# Mutating a nanobody at its interface with YtxJ

The target was the bacillithiol system redox-active protein YtxJ from Bacillales.

Target sequence: MVMSKIETEEQFNELLKEDTFLLFKHSVTCPVSAEAFEQYERYILENEQLKTAYLAVQEARPLSNYVAETFDVKHQSPQAILFKSGKPAWNESHWRITYDSLSKAITE

Starting nanobody sequence: QVQLQESGGGLVQAGGSLRLSCAASGTIISDVDIGWYRQAPGKERELVAGITEDGDTDYADSVKSRFTISRDNAKNTVYLQMNSLKPEDTAVYYCAAFVNDEYDWDYWGQGTQVTVSS

Structure prediction before any mutation:
């Protein structure tokens, strides 16, 4: 699975069971989020083994809030959050979400 | 309502300097990430420099060492000091603030023109 859009806690929690899981919080009204999303898409197409999903913040606000509150990761959009063994290990936002920053976070 | 107003642009000779200002209202600049972007005619908008809410800074390679982003929290204003300007720096410069409000919008100023003559 290359990429899926999620809207519910149940979908998120199932993905969280993976050893490594990358979540992308996308803002559909934000040009900077569109740029970050292109970087994310490029990365996952070249790394098809990665378990990943995105949510659209404007469409899945309850899920977005659940993630921030449950894991104590301050909400941002765009935001990428890397989960390892069910725990947040890395996150970045805005112009700092790039192919290179994702690659470093995931391979290191 | 978040509003951003850029100022300080203009015409300058190559090698010269300009300081751009981004005055914000409706948000506190130390609570949000703020970036300077630029767009030349026929080109895509690109990041020039960013300052995070924690005060960390990032720069595009093309402007590193020549440009400095800073902020004055008392004036709620972010600055872009541009030194050693080159004709390729000619663009409309925009500031953007990334506010986590009800809509998660990024907010943009109207832009200020910078023109560097050779």
């Amino acid at each position: 699975m290359v990429m899926s859009k999620i809207e519910t806690e149940e979908q998120f929690n199932e993905l969280l069971k993976e050893d490594t899981f990358l979540l992308f919080k996308h803002s559909v009204t934000c040009p900077v989020s569109a740029e970050a999303f292109e970087q994310y898409e490029r990365y996952i197409l070249e790394n098809e083994q990665l378990k990943t999903a995105y949510l659209a913040v404007q469409e899945a606000r309850p899920l977005s809030n659940y993630v921030a509150e449950t894991f104590d990761v301050k909400h941002q959009s765009p935001q990428a959050i890397l989960f390892k063994s069910g725990k947040p290990a890395w996150n970045e936002s805005h112009w700092r979400i790039t192919y290179d920053s994702l690659s470093k976070a995931i391979t290191e | 309502q978040v509003q951003l107003q850029e100022s300080g642009g203009g015409l300058v000779q190559a090698g010269g300097s300009l300081r751009l200002s981004c005055a914000a209202s409706g948000t506190i600049i130390s609570d949000v990430d703020i970036g300077w972007y630029r767009q030349a005619p026929g080109k895509e908008r690109e990041l020039v420099a960013g300052i995070t809410e924690d005060g960390d800074t990032d720069y595009a390679d093309s402007v590193k060492s020549r440009f400095t982003i800073s902020r004055d929290n008392a004036k709620n204003t972010v600055y872009l000091q541009m030194n050693s300007l080159k004709p390729e720096d000619t663009a409309v410069y925009y500031c953007a603030a990334f506010v986590n409000d009800e809509y998660d919008w990024d907010y943009w100023g109207q832009g200020t023109q910078v023109t560097v003559s050779s």

Every structure and effect on binding described here was predicted by computation, not measured.

## CDR3 near the target's His75

The first variant was Asn100Ser + Trp105Asp, both in CDR3. Asn100 lay against the target's His75 and Gln76 and hydrogen-bonded to each, while Trp105 only grazed the target's Thr29. The pair gave a predicted gain and became the running best. Ser100 kept the bond to the His75 backbone but let go of Gln76, and Asp105 sat loosely by the target's Thr29 and Cys30. Replacing a large, little-used aromatic ring may have helped, though neither mutation was tested alone.

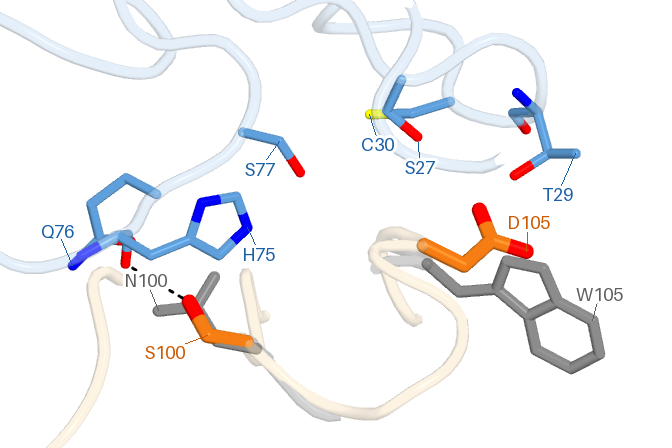
Asn100Ser + Trp105Asp near the target's Thr29, Cys30, His75 and Gln76, with old side chains gray, new ones orange and target residues blue. Throughout, dashed lines are the polar contacts of just the one model drawn; the text goes by what most predictions agree on, which may be fewer bonds.

## Around the target's Trp95 and Gln58

Gly50Asn + Thr52Ser changed CDR2, where both original residues brushed the target's Trp95 and Thr52 also reached its Arg96. The variant was predicted to bind far worse and was dropped. It could not be placed reliably on the target. Glycine has no side chain, so one possibility is that asparagine crowded the space beside Trp95.

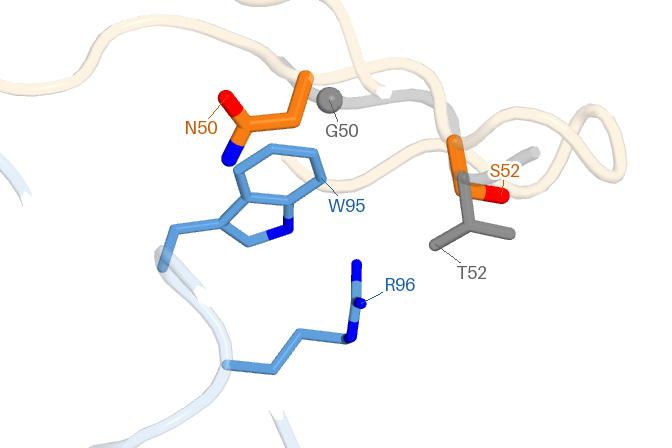
Gly50Asn + Thr52Ser beside the target's Trp95 and Arg96.

Next came Ile34Tyr + Tyr103Ser. In CDR1, Ile34 made marginal contact with the target's Trp95, and in CDR3 the Tyr103 backbone hydrogen-bonded to the target's Gln58. A predicted loss left the running best in place. Ser103 had no lasting contact and the binder's Tyr37 left the target's Val32, although the binder's Asp31 gained a salt bridge to the target's Lys74. Either mutation could have shifted the loops.

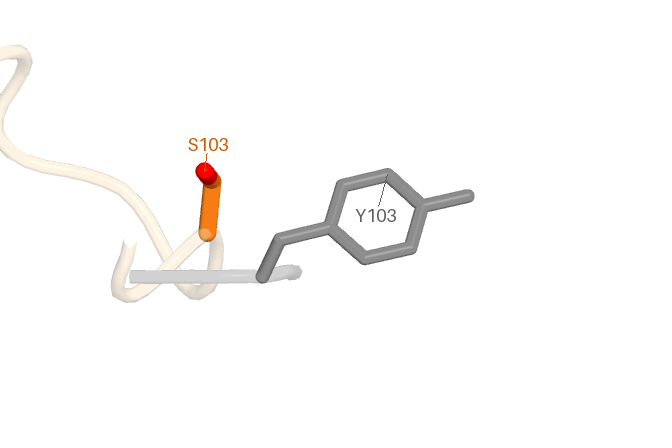
Tyr103Ser, with the old binder laid onto the new pose and no target residue near enough to draw.

Gly50Glu + Glu102Tyr replaced the glycine beside the target's Trp95 and a CDR3 glutamate whose backbone bonded to the target's Arg61. This pair was expected to reduce affinity sharply and was discarded. No dependable binding pose emerged. As with asparagine, a side chain at position 50 may not have fitted, but Tyr102 could also have contributed.

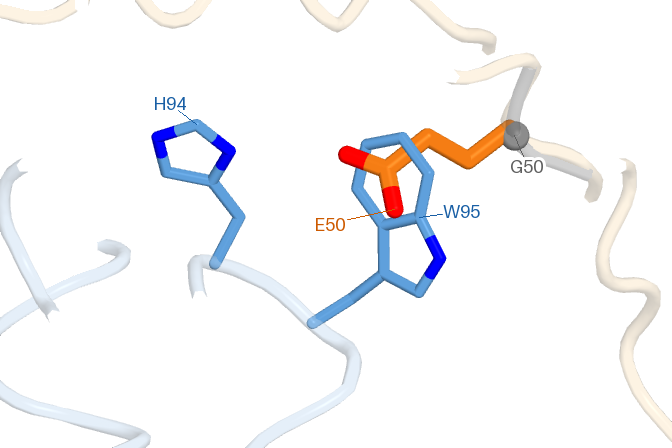
Gly50Glu near the target's His94 and Trp95, with the variant laid onto the earlier design's pose.

In Phe98Gly + Tyr103Arg, the outgoing phenylalanine had rested against the target's Val32, His94 and Trp95, and the tyrosine had made the backbone bond to its Gln58. The result was far inferior by the score, and neither mutation was kept. The pose was too uncertain to interpret. Removing the Phe98 ring plausibly left a hole in the hydrophobic contact, although the arginine's share is unknown.

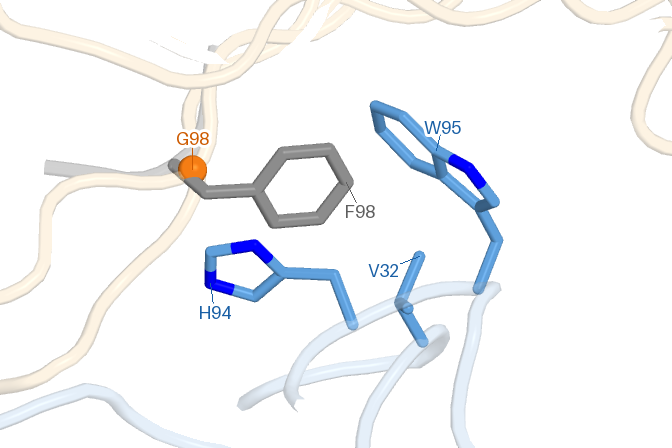
Phe98Gly by the target's Val32, His94 and Trp95, with the variant superimposed on the earlier design's pose.

## The target's Thr29, Cys30 and Val32

Ile34Val + Asp105Arg altered two lightly engaged residues, Ile34 near the target's Trp95 and Asp105 near its Thr29 and Cys30. Predicted binding was essentially unchanged, so the running best stood. Val34 still skimmed Trp95, and Arg105 skimmed Thr29. Tolerance of a charge reversal suggested that position 105 had little electrostatic role in this setting.

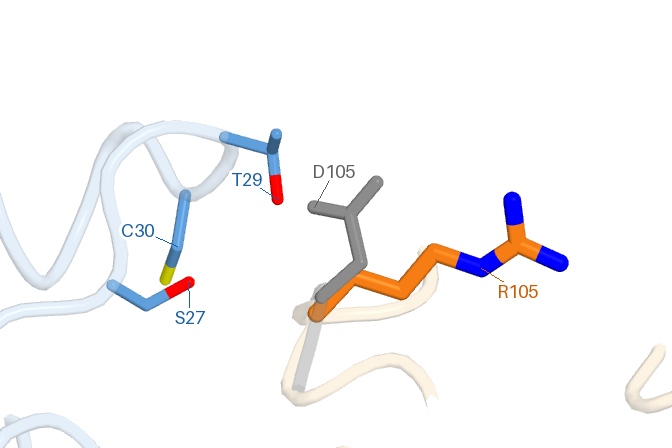
Asp105Arg near the target's Ser27, Thr29 and Cys30.

Ile51Val + Asp106Leu followed. Ile51 in CDR2 scarcely reached the target's Trp95, whereas Asp106 in CDR3 leaned on its Cys30. The variant was about level by the score and was not adopted. Leu106 covered both Cys30 and Val32 of the target, but the binder's Trp108 came off Val32, and its Asp104 lost hydrogen bonds to the target's Ser27 and Ser77. The new hydrophobic contact may simply have offset those losses.

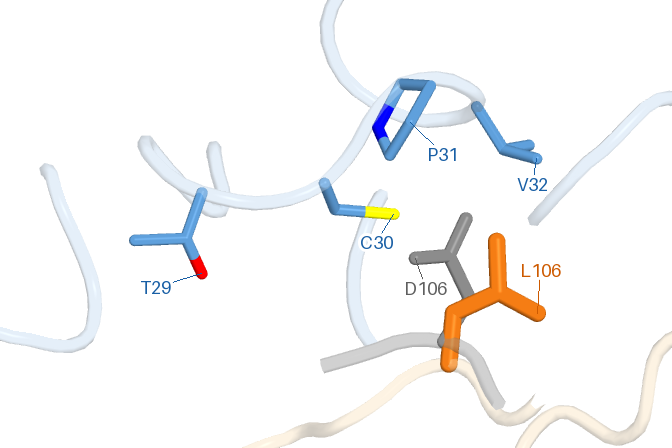
Asp106Leu beside the target's Thr29, Cys30, Pro31 and Val32.

## The target's Arg61, Lys74 and Arg96

Asp56Lys + Asp104Leu removed two acids. Asp56 in CDR2 was only loosely near the target's Arg96. Asp104 formed a salt bridge with the target's Arg61, hydrogen-bonded to its Ser27, His75 and Ser77, and lay against its Val57. No clear change in affinity was predicted, and the running best remained.

Neither new residue held a steady contact, and the binder's Ser100 lost its bond to His75. However, the binder's Asp105 took over Arg61 and His75, while its Asp33 replaced its Asp58 in a salt bridge with Arg96. A neighboring acid apparently covered for Asp104.

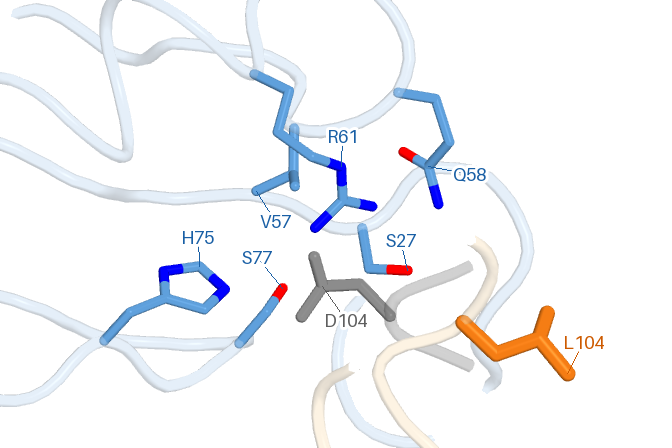
Asp104Leu among the target's Ser27, Val57, Arg61, His75 and Ser77.

Glu53Lys + Phe98Lys exchanged the CDR2 glutamate paired with the target's Lys74 and the ring lying on its Val32, His94 and Trp95. The predicted loss was large, and the variant was set aside. It had no trustworthy pose. Lys53 would be expected to repel Lys74, and Lys98 would bring charge to a largely nonpolar patch, so either could have been responsible.

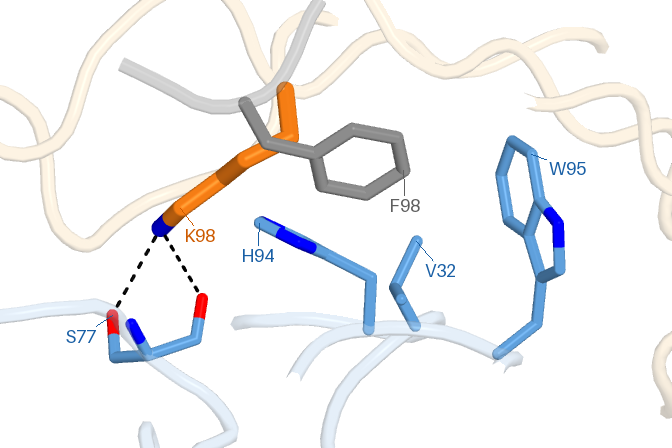
Phe98Lys near the target's Val32, Ser77, His94 and Trp95.

With Asp101Gly + Tyr103Asp, the changes fell on an aspartate at the edge of the target's Arg61 and the tyrosine whose backbone bonded to its Gln58. The variant was predicted to bind about as well as the running best, which was retained. Gly101 gained a backbone hydrogen bond to Arg61, while Asp103 only brushed Gln58 and Arg61. One backbone bond seemed to substitute for another, and the tyrosine ring appeared dispensable here.

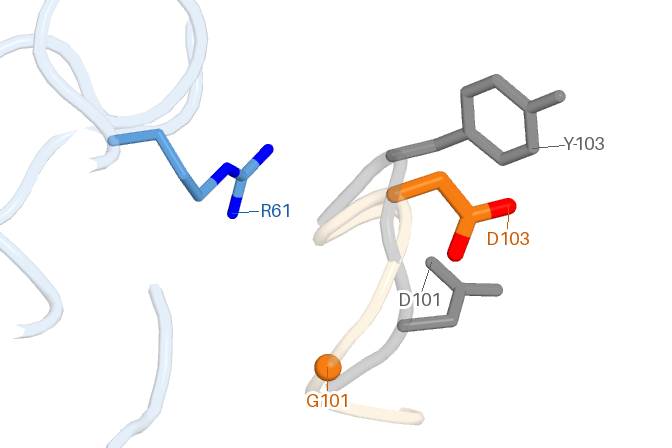
Asp101Gly + Tyr103Asp beside the target's Arg61.

Asp58Glu + Asp106Phe enlarged two side chains. Asp58 in CDR2 sat against the target's Trp95, hydrogen-bonded to it and formed a salt bridge with its Arg96; Asp106 rested on the target's Cys30. The combination was expected to reduce affinity and was rejected.

Glu58 kept only the hydrogen bond, and Phe106 spread over the target's Cys30 and Val32. The binder's Ser100, Glu102 and Asp104 lost hydrogen bonds, although its Asp31, Asp33 and Asp105 gained polar contacts. The longer acid may have fitted less snugly, or the bulky ring may have displaced CDR3.

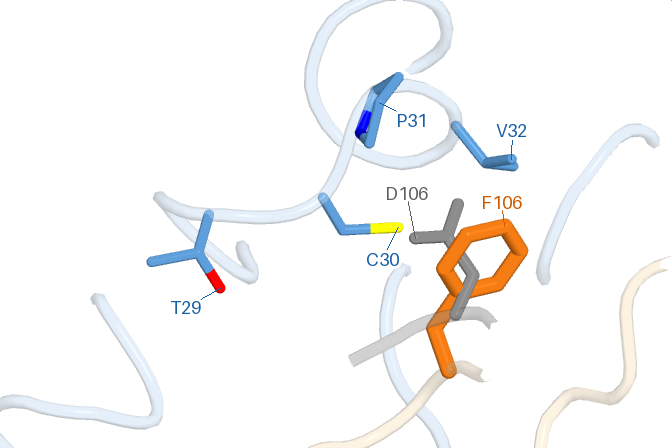
Asp106Phe next to the target's Thr29, Cys30, Pro31 and Val32.

Asp104Glu + Asp105Arg changed both the acid bridging to the target's Arg61 and its neighbor, which lightly touched the target's Thr29 and Cys30. The predicted effect was neutral, and the pair was not carried forward. Glu104 preserved the salt bridge and the hydrogen bonds to the target's Ser27, His75 and Ser77, while Arg105 stayed peripheral. This site seemed to accept a carboxylate on either length of side chain.

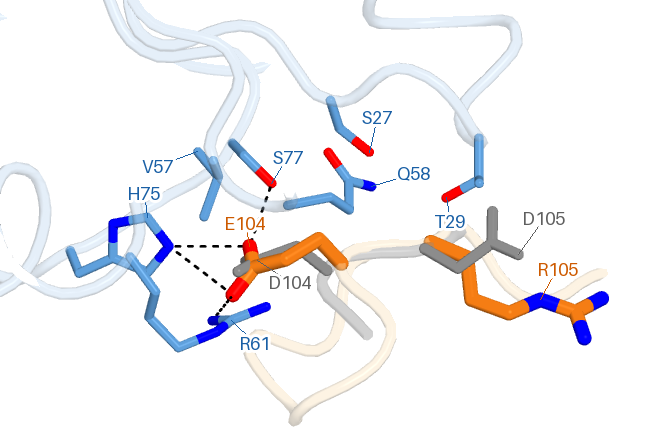
Asp104Glu + Asp105Arg with the target's Ser27, Thr29, Arg61, His75 and Ser77.

Asp104Leu + Asp105Ala made the same two positions nonpolar, again replacing the partner of the target's Arg61 and its loosely engaged neighbor. This variant was inferior by the score and was dropped. Leu104 merely grazed Arg61, and Ala105 had no persistent contact. Leu104 had been tolerated when Asp105 could step in, so the likely problem was having no acid at either position.

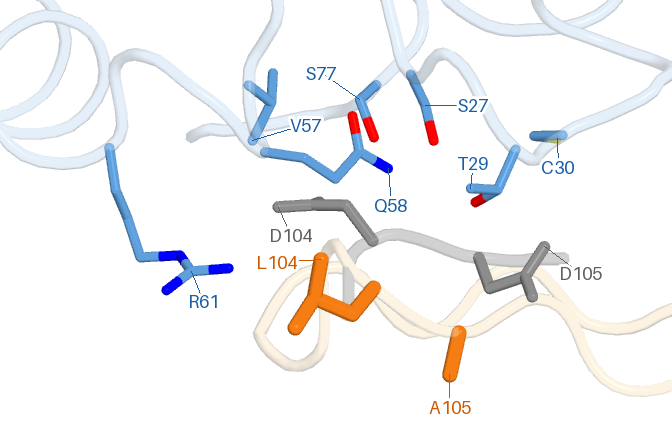
Asp104Leu + Asp105Ala near the target's Ser27, Cys30, Val57, Arg61 and Ser77.

## CDR2 beside the target's Trp95

Gly50Pro + Tyr103Trp replaced the glycine bordering the target's Trp95 and the tyrosine bonded through its backbone to the target's Gln58. A large predicted loss ruled the pair out. Pro50 pressed against Trp95, but the binder's Asp58 lost its hold on both Trp95 and the target's Arg96, which paired with the binder's Asp33 instead. Trp103 made only glancing contacts. Every replacement of Gly50 had accompanied a steep predicted loss, suggesting a need for empty space or glycine's backbone freedom, though each came with another mutation.

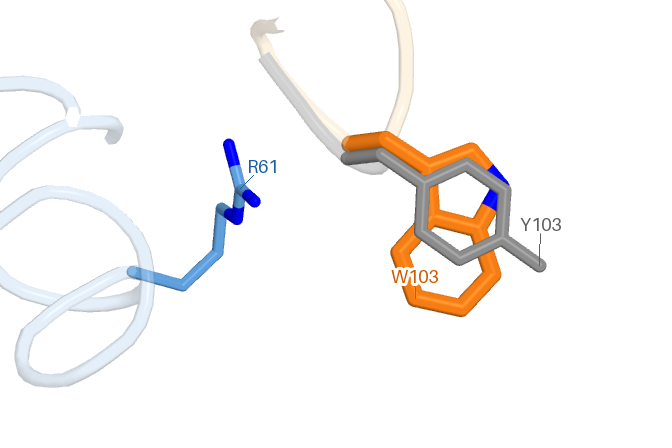
Tyr103Trp near the target's Arg61.

## CDR3 along the target's His75, Arg61 and Cys30

In Ser100Asp + Asp105Ala, the serine had touched the target's His75 and bonded to its backbone, while the aspartate had skirted the target's Thr29 and Cys30. Expected affinity hardly moved, and the running best was kept. Asp100 stayed against His75 without the hydrogen bond, and Ala105 found no stable partner. That bond was probably not essential, nor was Asp105 while Asp104 remained.

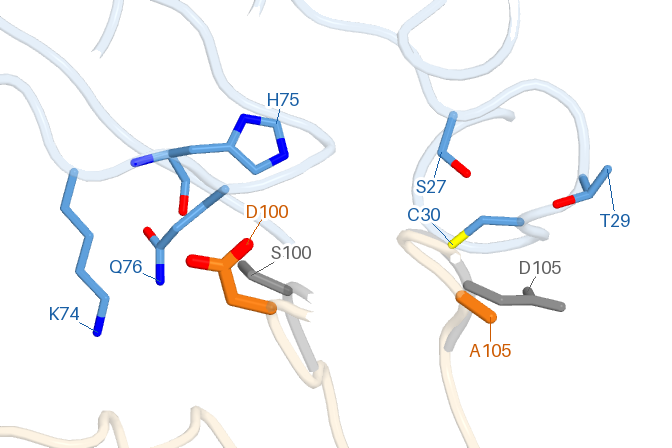
Ser100Asp + Asp105Ala by the target's Thr29, Cys30, Lys74, His75 and Gln76.

Ile34Val + Asp104Gln trimmed a residue on the fringe of the target's Trp95 and neutralized the acid that engaged its Ser27, Val57, Arg61, His75 and Ser77. The variant was superior by the score and became the running best, carrying Ser100 and Asp105 with it.

Val34 remained marginal and Gln104 hardly reached Arg61, but the binder's Asp105 again picked up Arg61 and His75. Ser100 lost its hydrogen bond, and the binder's Glu44 approached the like-charged Glu35 of the target. The takeover by Asp105 could explain why glutamine was tolerated, but the contacts did not explain the predicted gain.

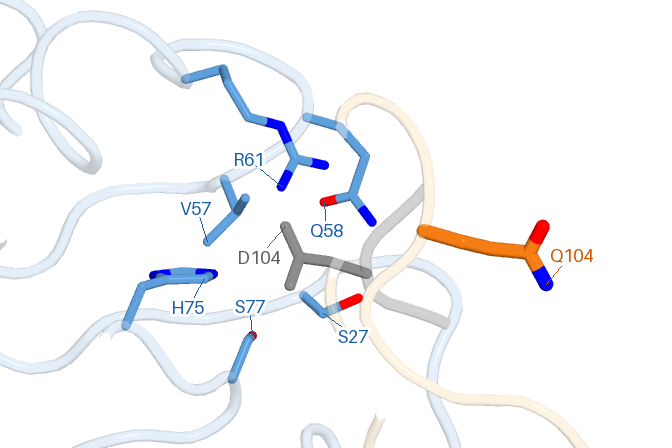
Asp104Gln among the target's Ser27, Val57, Arg61, His75 and Ser77.

Gln104Asp + Asp106Ala was made on this new background, where Gln104 brushed the target's Arg61 and Asp106 lay on its Cys30. The pair was expected to enhance affinity and became the running best.

Asp104 recovered the Arg61 salt bridge from Asp105, along with hydrogen bonds to the target's Ser27, His75 and Ser77. The binder's Ser100 bonded to His75 again and its Glu102 settled against Arg61, while Ala106 only skimmed Cys30 and the binder's Tyr37 left the target's Val32. The Glu44 approach to the target's Glu35 also disappeared. The restored polar network and the removal of a nearby negative charge may both have helped.

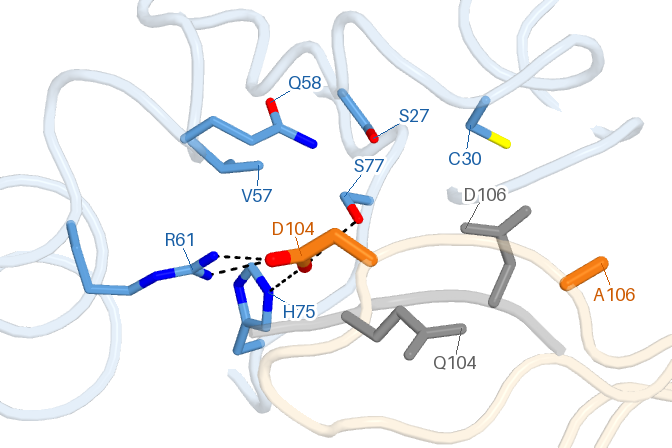
Gln104Asp + Asp106Ala with the target's Ser27, Cys30, Arg61, His75 and Ser77.

## The whole interface

The overall best design carried Ile34Val + Asn100Ser + Trp105Asp + Asp106Ala, with position 104 back at its original aspartate. It was predicted to bind far better than the starting nanobody, and its interface was modelled with confidence.

Final sequence: QVQLQESGGGLVQAGGSLRLSCAASGTIISDVDVGWYRQAPGKERELVAGITEDGDTDYADSVKSRFTISRDNAKNTVYLQMNSLKPEDTAVYYCAAFVSDEYDDAYWGQGTQVTVSS

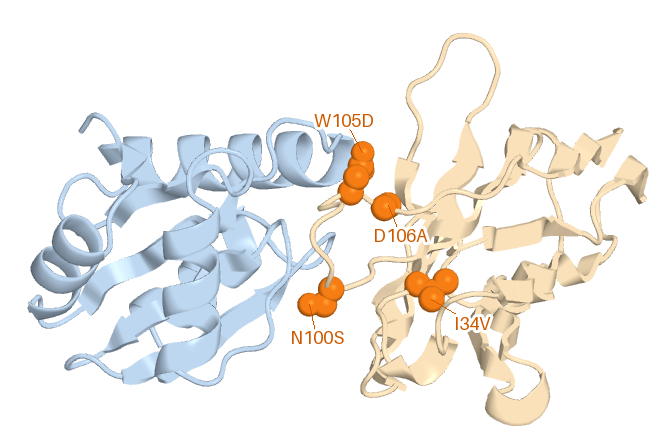
The final complex, with the target pale blue, the binder pale orange and side chains that differ from the start as orange spheres.

The predictions favored a binder that covered the target's Val32, His94 and Trp95 with an aromatic ring at position 98. Around Trp95, they favored keeping the binder's Gly50 and a short acid at 58, which also reached the target's Arg96. The binder's Asp33 and Leu47 supported this patch but were never varied.

On the polar side, the predictions favored a carboxylate facing the target's Arg61 and His75, supplied by aspartate or glutamate at binder position 104 or by aspartate at 105. The best design also kept Glu53 opposite the target's Lys74 and had small residues at 100 and 106. Larger hydrophobic residues at 106 added contact without a predicted gain for their variants.

Because mutations came in pairs, the cautions are inferences. The predictions argued against replacing Gly50, removing the ring at 98, reversing the charge at 53, lengthening Asp58, putting a bulky ring at 34, or leaving both 104 and 105 without an acid.